The starting design is a 92-residue helical minibinder modelled against YmcA, a cell fate regulator from Vagococcus.

Target: MEQTVEAALQDLLAELAENPIIIAYKAIEDQAKNHPKLLEIAEAIKHEQKQAVKFAHYGKPIAEREAIKKADVLMKEFEEHPLVVTYRQRLIEANDLLQYVTNLVEKEVNIQLALKFENALNLQDKEN

Starting binder: DLLQAVERLFIFIIENFPGDDPEALQKARRALFKVFRALFELIASSDENKSPVELFEDPAEKVLRDGGDDIEELQEAFESALKNWEKKPPIQ

Predicted starting complex, target first:
């Protein structure tokens, strides 16, 4: 990648890292990441999911169903936790910002590429 | 200043398309592909550590994992992942 493009990319990444939407997302991700109760619930969900796979493998459909039910109850508790609700909202906002940025860059670059290649075809430059 | 940074990146990518370079389109598309991956990496949860929020599939993380090897595949995967996320993840 060209040196000037790389430098401009690093500047954009720095601006994004300082953007309030990105800061808020990273902050809530970090709070949820280290939250003891959320870690406990997440591990319990993983345990019940692994148990369900194990019981399915050994042909124990009643035990499998009970493990799935337990995982579903735990997942609902997890999803309703205030930090998780906030995390999901901040994640949506951060990815919407990312989509805005990527669409701006790609749309404008593709428009200018089309213009340049129309001119180049008239000057007999060839595509591969 | 975010908009200015985007505009600068856009201008420099365009300036890599000199009309006399037969590889200009391919170079621009490779540069744009690397730019998009770097942007997705900024947002994606990069935790190799177990995190409770890994139970949710981050759209940017999904794109980095499944989005393919060119710009169109990345954009298509991202748009799809965002639409699915807005409809609420399915219960497993």
């Amino acid at each position: 990648m060209e040196q000037t493009v790389e430098a401009a990319l690093q500047d954009l990444l720095a601006e994004l890292a300082e953007n309030p939407i990105i800061i808020a997302y990273k902050a809530i991700e970090d709070q949820a990441k280290n939250h003891p109760k959320l870690l406990e619930i997440a591990e319990a969900i993983k345990h019940e999911q692994k148990q369900a796979v194990k019981f399915a493998h050994y042909g124990k459909p009643i035990a499998e169903r009970e493990a799935i039910k337990k995982a579903d109850v735990l997942m609902k508790e997890f999803e309703e936790h205030p930090l998780v609700v906030t995390y999901r909202q901040r994640l949506i906002e951060a990815n919407d910002l990312l989509q805005y940025v990527t669409n701006l860059v790609e749309k404008e670059v593709n428009i200018q590429l089309a213009l340049k290649f129309e001119n180049a075809l008239n000057l007999q430059d060839k595509e591969n | 200043d975010l908009l200015q940074a985007v505009e600068r990146l856009f201008i420099f990518i365009i300036e890599n398309f000199p009309g006399d370079d037969p590889e200009a389109l391919q170079k621009a598309r490779r540069a744009l592909f690397k730019v998009f991956r770097a942007l997705f990496e900024l947002i994606a949860s990069s935790d190799e550590n177990k995190s409770p929020v890994e139970l949710f599939e981050d759209p940017a993380e999904k794109v980095l994992r499944d989005g393919g090897d060119d710009i169109e595949e990345l954009q298509e995967a991202f748009e799809s992942a965002l639409k699915n996320w807005e409809k609420k993840p399915p219960i497993q």

Binder helices 1 and 2 lie against a largely hydrophobic surface that includes target Leu9, Leu12, Val105 and Val109. Helix 3 reaches target Phe78 and Tyr87, and helix 4 sits by Asn95 and Gln99. All structures and binding effects here are computed, not measured. Mutations are always in the binder, and each mutant is compared with the current lead, initially this design.

What happens on changing leucine 2 to tyrosine and phenylalanine 40 to leucine? Leu2 touches target Leu16, and Phe40 target Leu98.

Prediction: The modelled interface deteriorates sharply. The mutant cannot be placed reliably, so no contacts explain the loss.

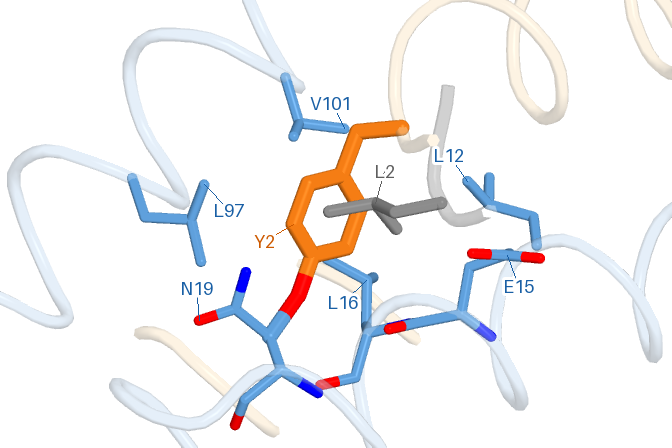
Leucine 2 to tyrosine near target Leu12, Glu15 and Leu16, with the old side chain gray, the new one orange and target residues blue. These views use one predicted model apiece and draw its polar contacts as dashes; some don't hold up in repeat predictions, and the text doesn't count them.

What about alanine 31 to serine with phenylalanine 56 to methionine? Ala31 grazes target Met1, while Phe56 lies against target Phe78, Glu79, Val84 and Tyr87.

Prediction: The pair is predicted to be very damaging, leaving the binder's position uncertain. Losing a ring from an aromatic patch is one possible cause.

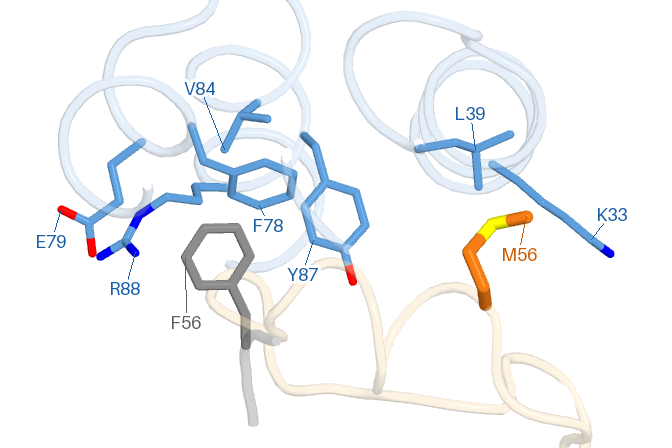
Phenylalanine 56 to methionine, overlaid on the earlier pose, near target Phe78, Val84 and Tyr87.

How does the binder respond to phenylalanine 10 to alanine and phenylalanine 12 to alanine? Phe10 meets target Glu108, Val109 and Gln112; Phe12 meets target Thr4, Val5 and Ala8.

Prediction: The modelled interface improves, and this mutant becomes the current lead. Ala10 keeps target Glu108 and Val109, Ala12 keeps Val5, and binder Leu3 gains target Leu104. Smaller side chains may let helix 1 settle better, though neither mutation is tested alone.

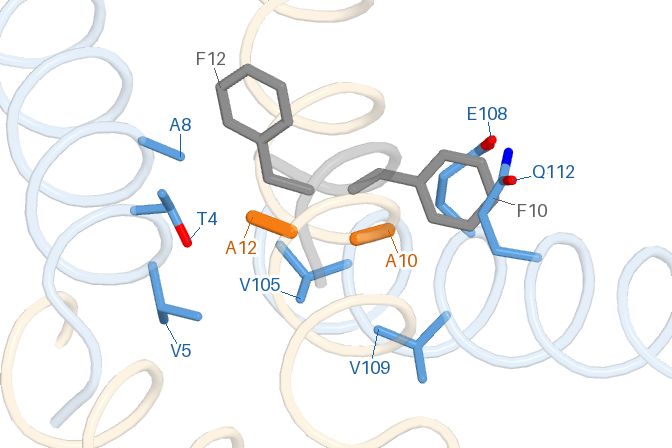
Phenylalanines 10 and 12 to alanine, near target Val5, Ala8, Glu108 and Val109.

What follows from isoleucine 43 to leucine and glutamate 72 to asparagine? Ile43 contacts target Ile22, Ala94 and Leu98; Glu72 has no lasting partner.

Prediction: Both are predicted to be tolerated, without displacing the lead. Leu43, similar in size and chemistry, trades target Ile22 for Tyr25 and Asn95. Asn72 remains unengaged.

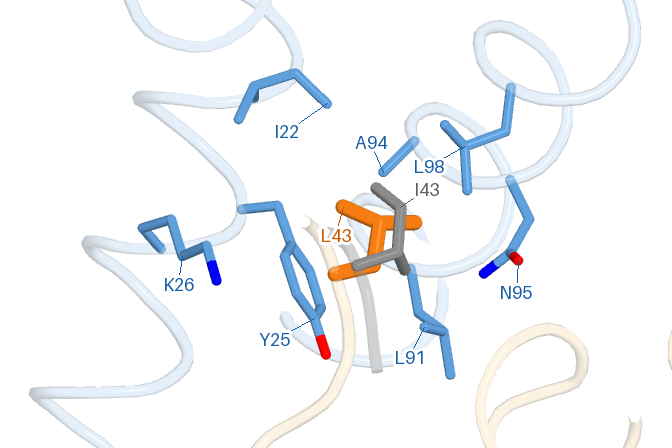
Isoleucine 43 to leucine, near target Ile22, Tyr25 and Leu98.

What is the effect of leucine 3 to phenylalanine and valine 35 to phenylalanine? Leu3 rests on target Leu104, and Val35 on target Leu9.

Prediction: Binding is predicted to weaken greatly. Phe3 keeps its partner and Phe35 adds target Leu12, Val101 and Val105, but the binder shifts. The added bulk may wedge the helices apart.

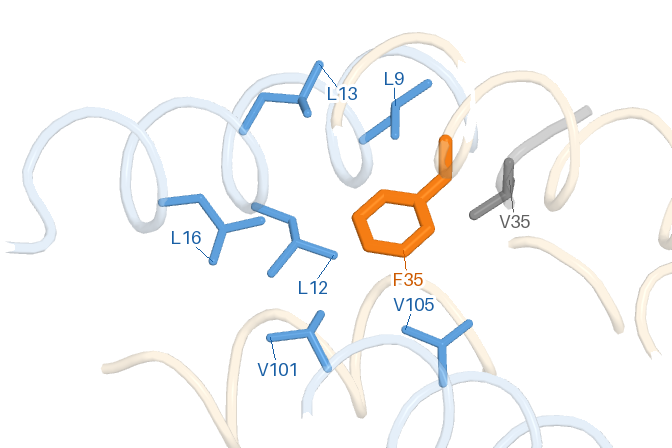
Valine 35 to phenylalanine, near target Leu9, Leu12 and Val105.

How do proline 18 to methionine and leucine 32 to tyrosine fare? Pro18 brushes target Lys116, and Leu32 lightly meets target Val105 and Val109.

Prediction: They are predicted to destabilize the complex severely. Met18 finds no regular partner, while Tyr32 presses on both valines and binder Leu9 loses target Val105. Crowding or a looser loop could be responsible.

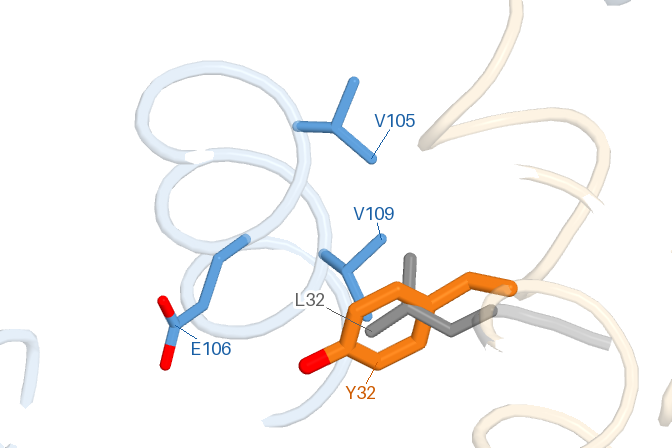
Leucine 32 to tyrosine, near target Val105, Glu106 and Val109.

What comes of aspartate 1 to lysine with isoleucine 43 to glutamine? Asp1 skims target Glu15, and Ile43 sits against target Ile22, Ala94 and Leu98.

Prediction: The modelled interface scarcely changes in quality despite a shifted pose, and the lead stays. Lys1 remains peripheral. Gln43 touches target Tyr25 and Leu98 and hydrogen-bonds to Lys26 and Asn95, suggesting that this site accommodates polarity.

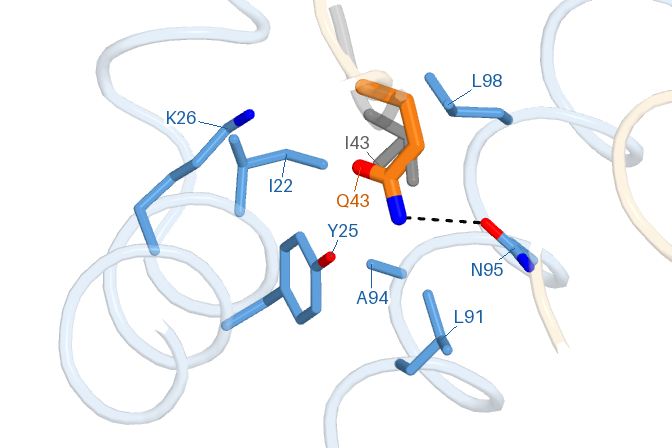
Isoleucine 43 to glutamine, near target Tyr25, Lys26 and Asn95.

What if the mutations are leucine 2 to isoleucine and valine 35 to phenylalanine? Leu2 now contacts target Leu16 and Val101; Val35 contacts target Leu9.

Prediction: The combination is predicted to be highly damaging. Ile2 only grazes those partners, while Phe35 adds target Leu12 and Val105. Both Phe35 mutants fare badly, implicating the ring without isolating it.

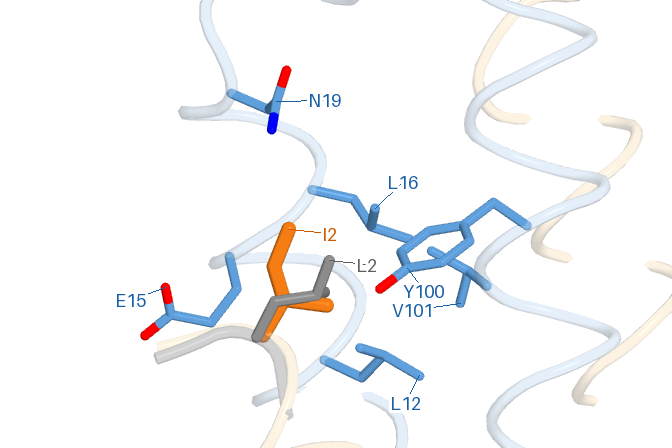
Leucine 2 to isoleucine, near target Leu12, Leu16 and Val101.

Where do alanine 12 to arginine and phenylalanine 36 to aspartate take the design? Ala12 touches target Val5, and Phe36 covers target Thr102 and Val105.

Prediction: They are predicted to weaken binding. Arg12 adds target Thr4 and Ala8, but Asp36 loses Val105. A carboxylate probably suits that nonpolar surface poorly.

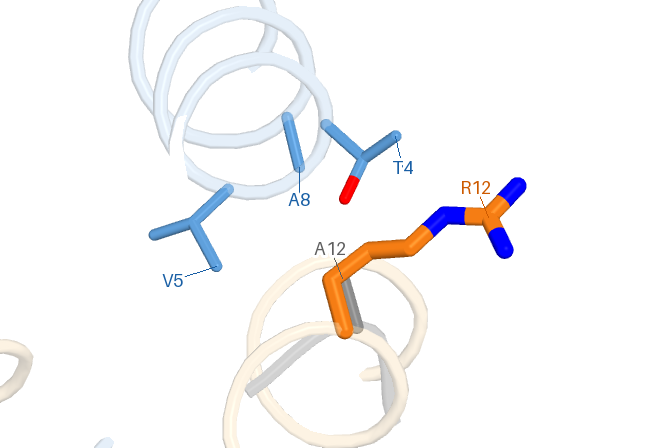
Alanine 12 to arginine, near target Thr4, Val5 and Ala8.

What do lysine 88 to glutamine and proline 90 to leucine do? Both original residues lie in the binder's tail, without persistent target contact.

Prediction: The pair is predicted to be advantageous and is carried forward in the new lead. The pose shifts, Gln88 forms a backbone hydrogen bond with target Arg88, and Leu90 nestles against target Ala32, Lys33, Phe78 and Tyr87. Hydrophobic anchoring of the tail is a plausible reason, although either mutation may contribute.

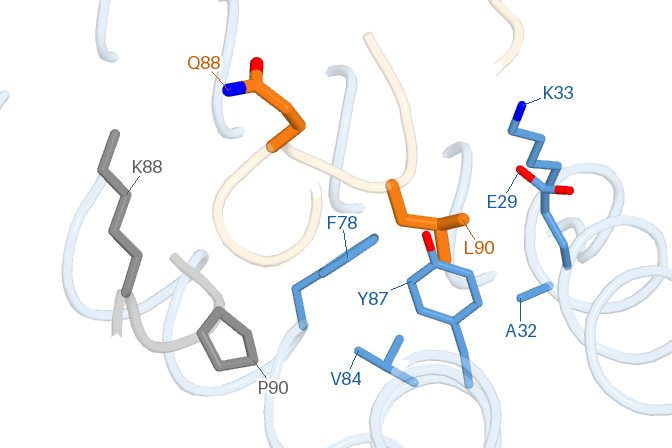
Proline 90 to leucine and lysine 88 to glutamine, with the old binder overlaid on the new pose, near target Lys33, Phe78 and Tyr87.

How about aspartate 1 to serine and isoleucine 43 to threonine? Asp1 skims target Glu15; Ile43 now touches target Leu98 and Tyr25, making a backbone hydrogen bond with the latter.

Prediction: Predicted binding is about the same, so the lead stands. Ser1 stays marginal. Thr43 keeps those contacts, adds target Leu91 and hydrogen-bonds to Asn95, again suggesting a permissive site.

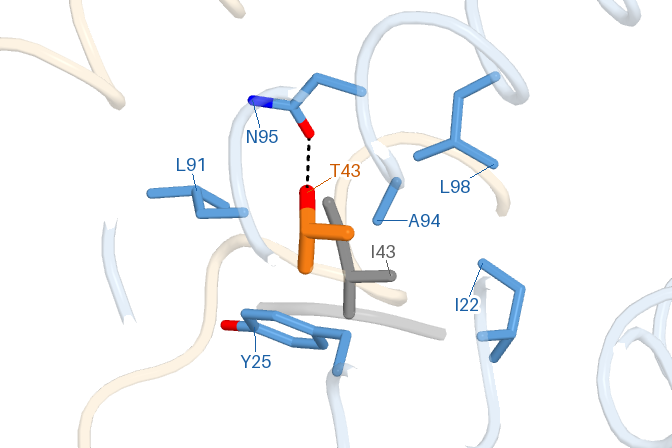
Isoleucine 43 to threonine, near target Tyr25, Asn95 and Leu98.

What results from phenylalanine 17 to leucine and leucine 82 to phenylalanine? Phe17 makes a backbone hydrogen bond with target Lys116; Leu82 lies against target Asn95, Leu98 and Gln99.

Prediction: The modelled interface deteriorates. Leu17 keeps its bond, but Phe82, though touching the same residues, loses a backbone hydrogen bond with target Asn95. Binder Phe78 and Glu79 also lose contacts, so the ring may unseat helix 4.

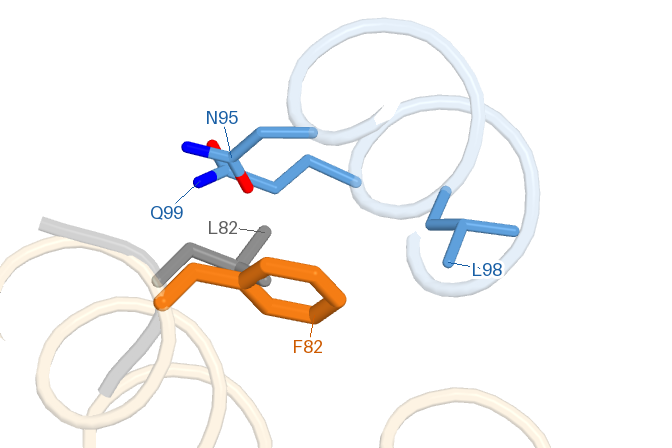
Leucine 82 to phenylalanine, near target Asn95, Leu98 and Gln99.

How do alanine 10 to leucine and glycine 19 to tryptophan play out? Ala10 meets target Glu108 and Val109; Gly19 just reaches target Lys116, Phe117 and Ala120.

Prediction: These mutations are predicted to destabilize the complex. Leu10 adds target Val105 and Trp19 leans on Leu113 and Lys116, but the binder moves and Phe17 loses its hydrogen bond. Either larger residue could disturb the fit.

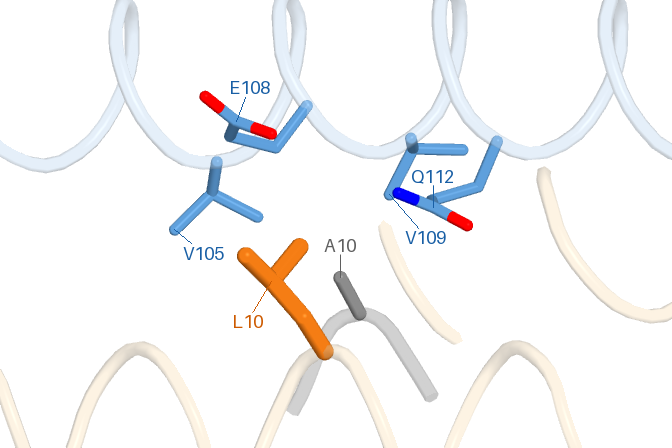
Alanine 10 to leucine, near target Val105, Glu108 and Val109.

What happens with phenylalanine 17 to tryptophan and lysine 34 to isoleucine? Phe17 bonds to target Lys116, while Lys34 has no consistent partner.

Prediction: The mutations are predicted to be tolerated but are not kept. Ile34 picks up target Met1, and Trp17 preserves the backbone bond, which apparently depends little on the side chain.

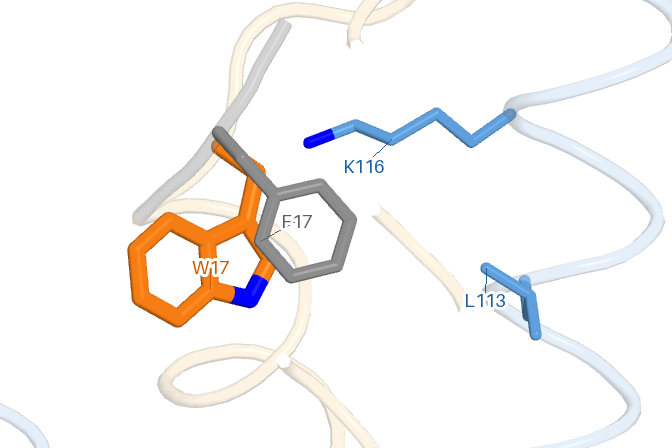
Phenylalanine 17 to tryptophan, near target Leu113 and Lys116.

What about leucine 42 to glutamate with leucine 82 to histidine? Leu42 touches target Leu16 and makes a backbone hydrogen bond with Lys26; Leu82 meets target Asn95, Leu98 and Gln99.

Prediction: A large weakening of binding is predicted. Glu42 contacts target Leu13 instead, and His82 retains only Gln99. Both put polar groups where leucine met leucine, probably sacrificing hydrophobic burial.

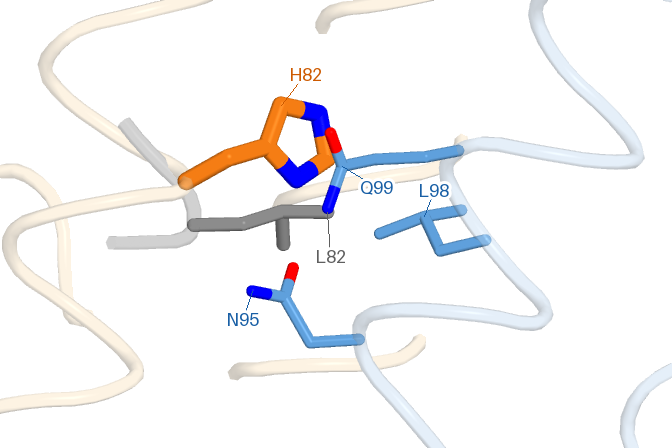
Leucine 82 to histidine, near target Asn95, Leu98 and Gln99.

How does the complex take leucine 9 to arginine and leucine 32 to phenylalanine? Binder Leu9 rests on target Ala8 and Leu9, and Leu32 on target Val109.

Prediction: The modelled interface deteriorates drastically, with no dependable placement. A buried charge at 9 or another ring at 32 could explain it, but there are no contacts to check.

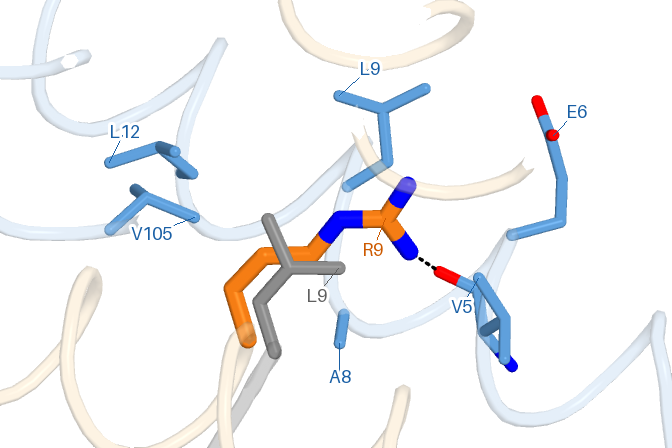
Leucine 9 to arginine, near target Ala8, Leu9 and Leu12.

The best design overall carries Ala10, Ala12, Gln88 and Leu90. It is predicted to bind far better than the start, with a confidently modelled interface.

Final binder: DLLQAVERLAIAIIENFPGDDPEALQKARRALFKVFRALFELIASSDENKSPVELFEDPAEKVLRDGGDDIEELQEAFESALKNWEKQPLIQ

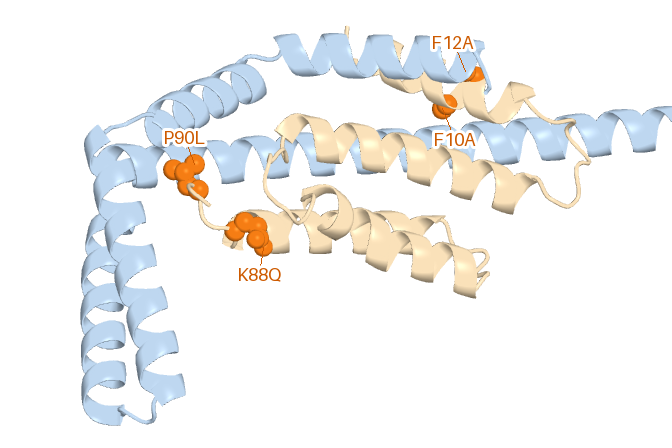
The final complex, with the target pale blue, the binder pale orange and side chains that differ from the start as orange spheres.

For this target, the predictions favor a close-fitting hydrophobic face: binder Leu2, Leu9, Leu32, Val35, Phe36 and Leu42 against target Leu9, Leu16, Val101, Val105 and Val109, with small residues at binder positions 10 and 12. They also favor Leu82 beside target Leu98, and Gln88 with a hydrophobic Leu90 reaching target Phe78 and Tyr87, a patch that helix 3 occupied at the start. Binder positions 1 and 43 accept varied side chains. Because mutations came in pairs, the warnings are inferences: avoid rings at binder positions 32, 35 and 82, and charges at 9, 36 and 42, even when a replacement touches more of the target.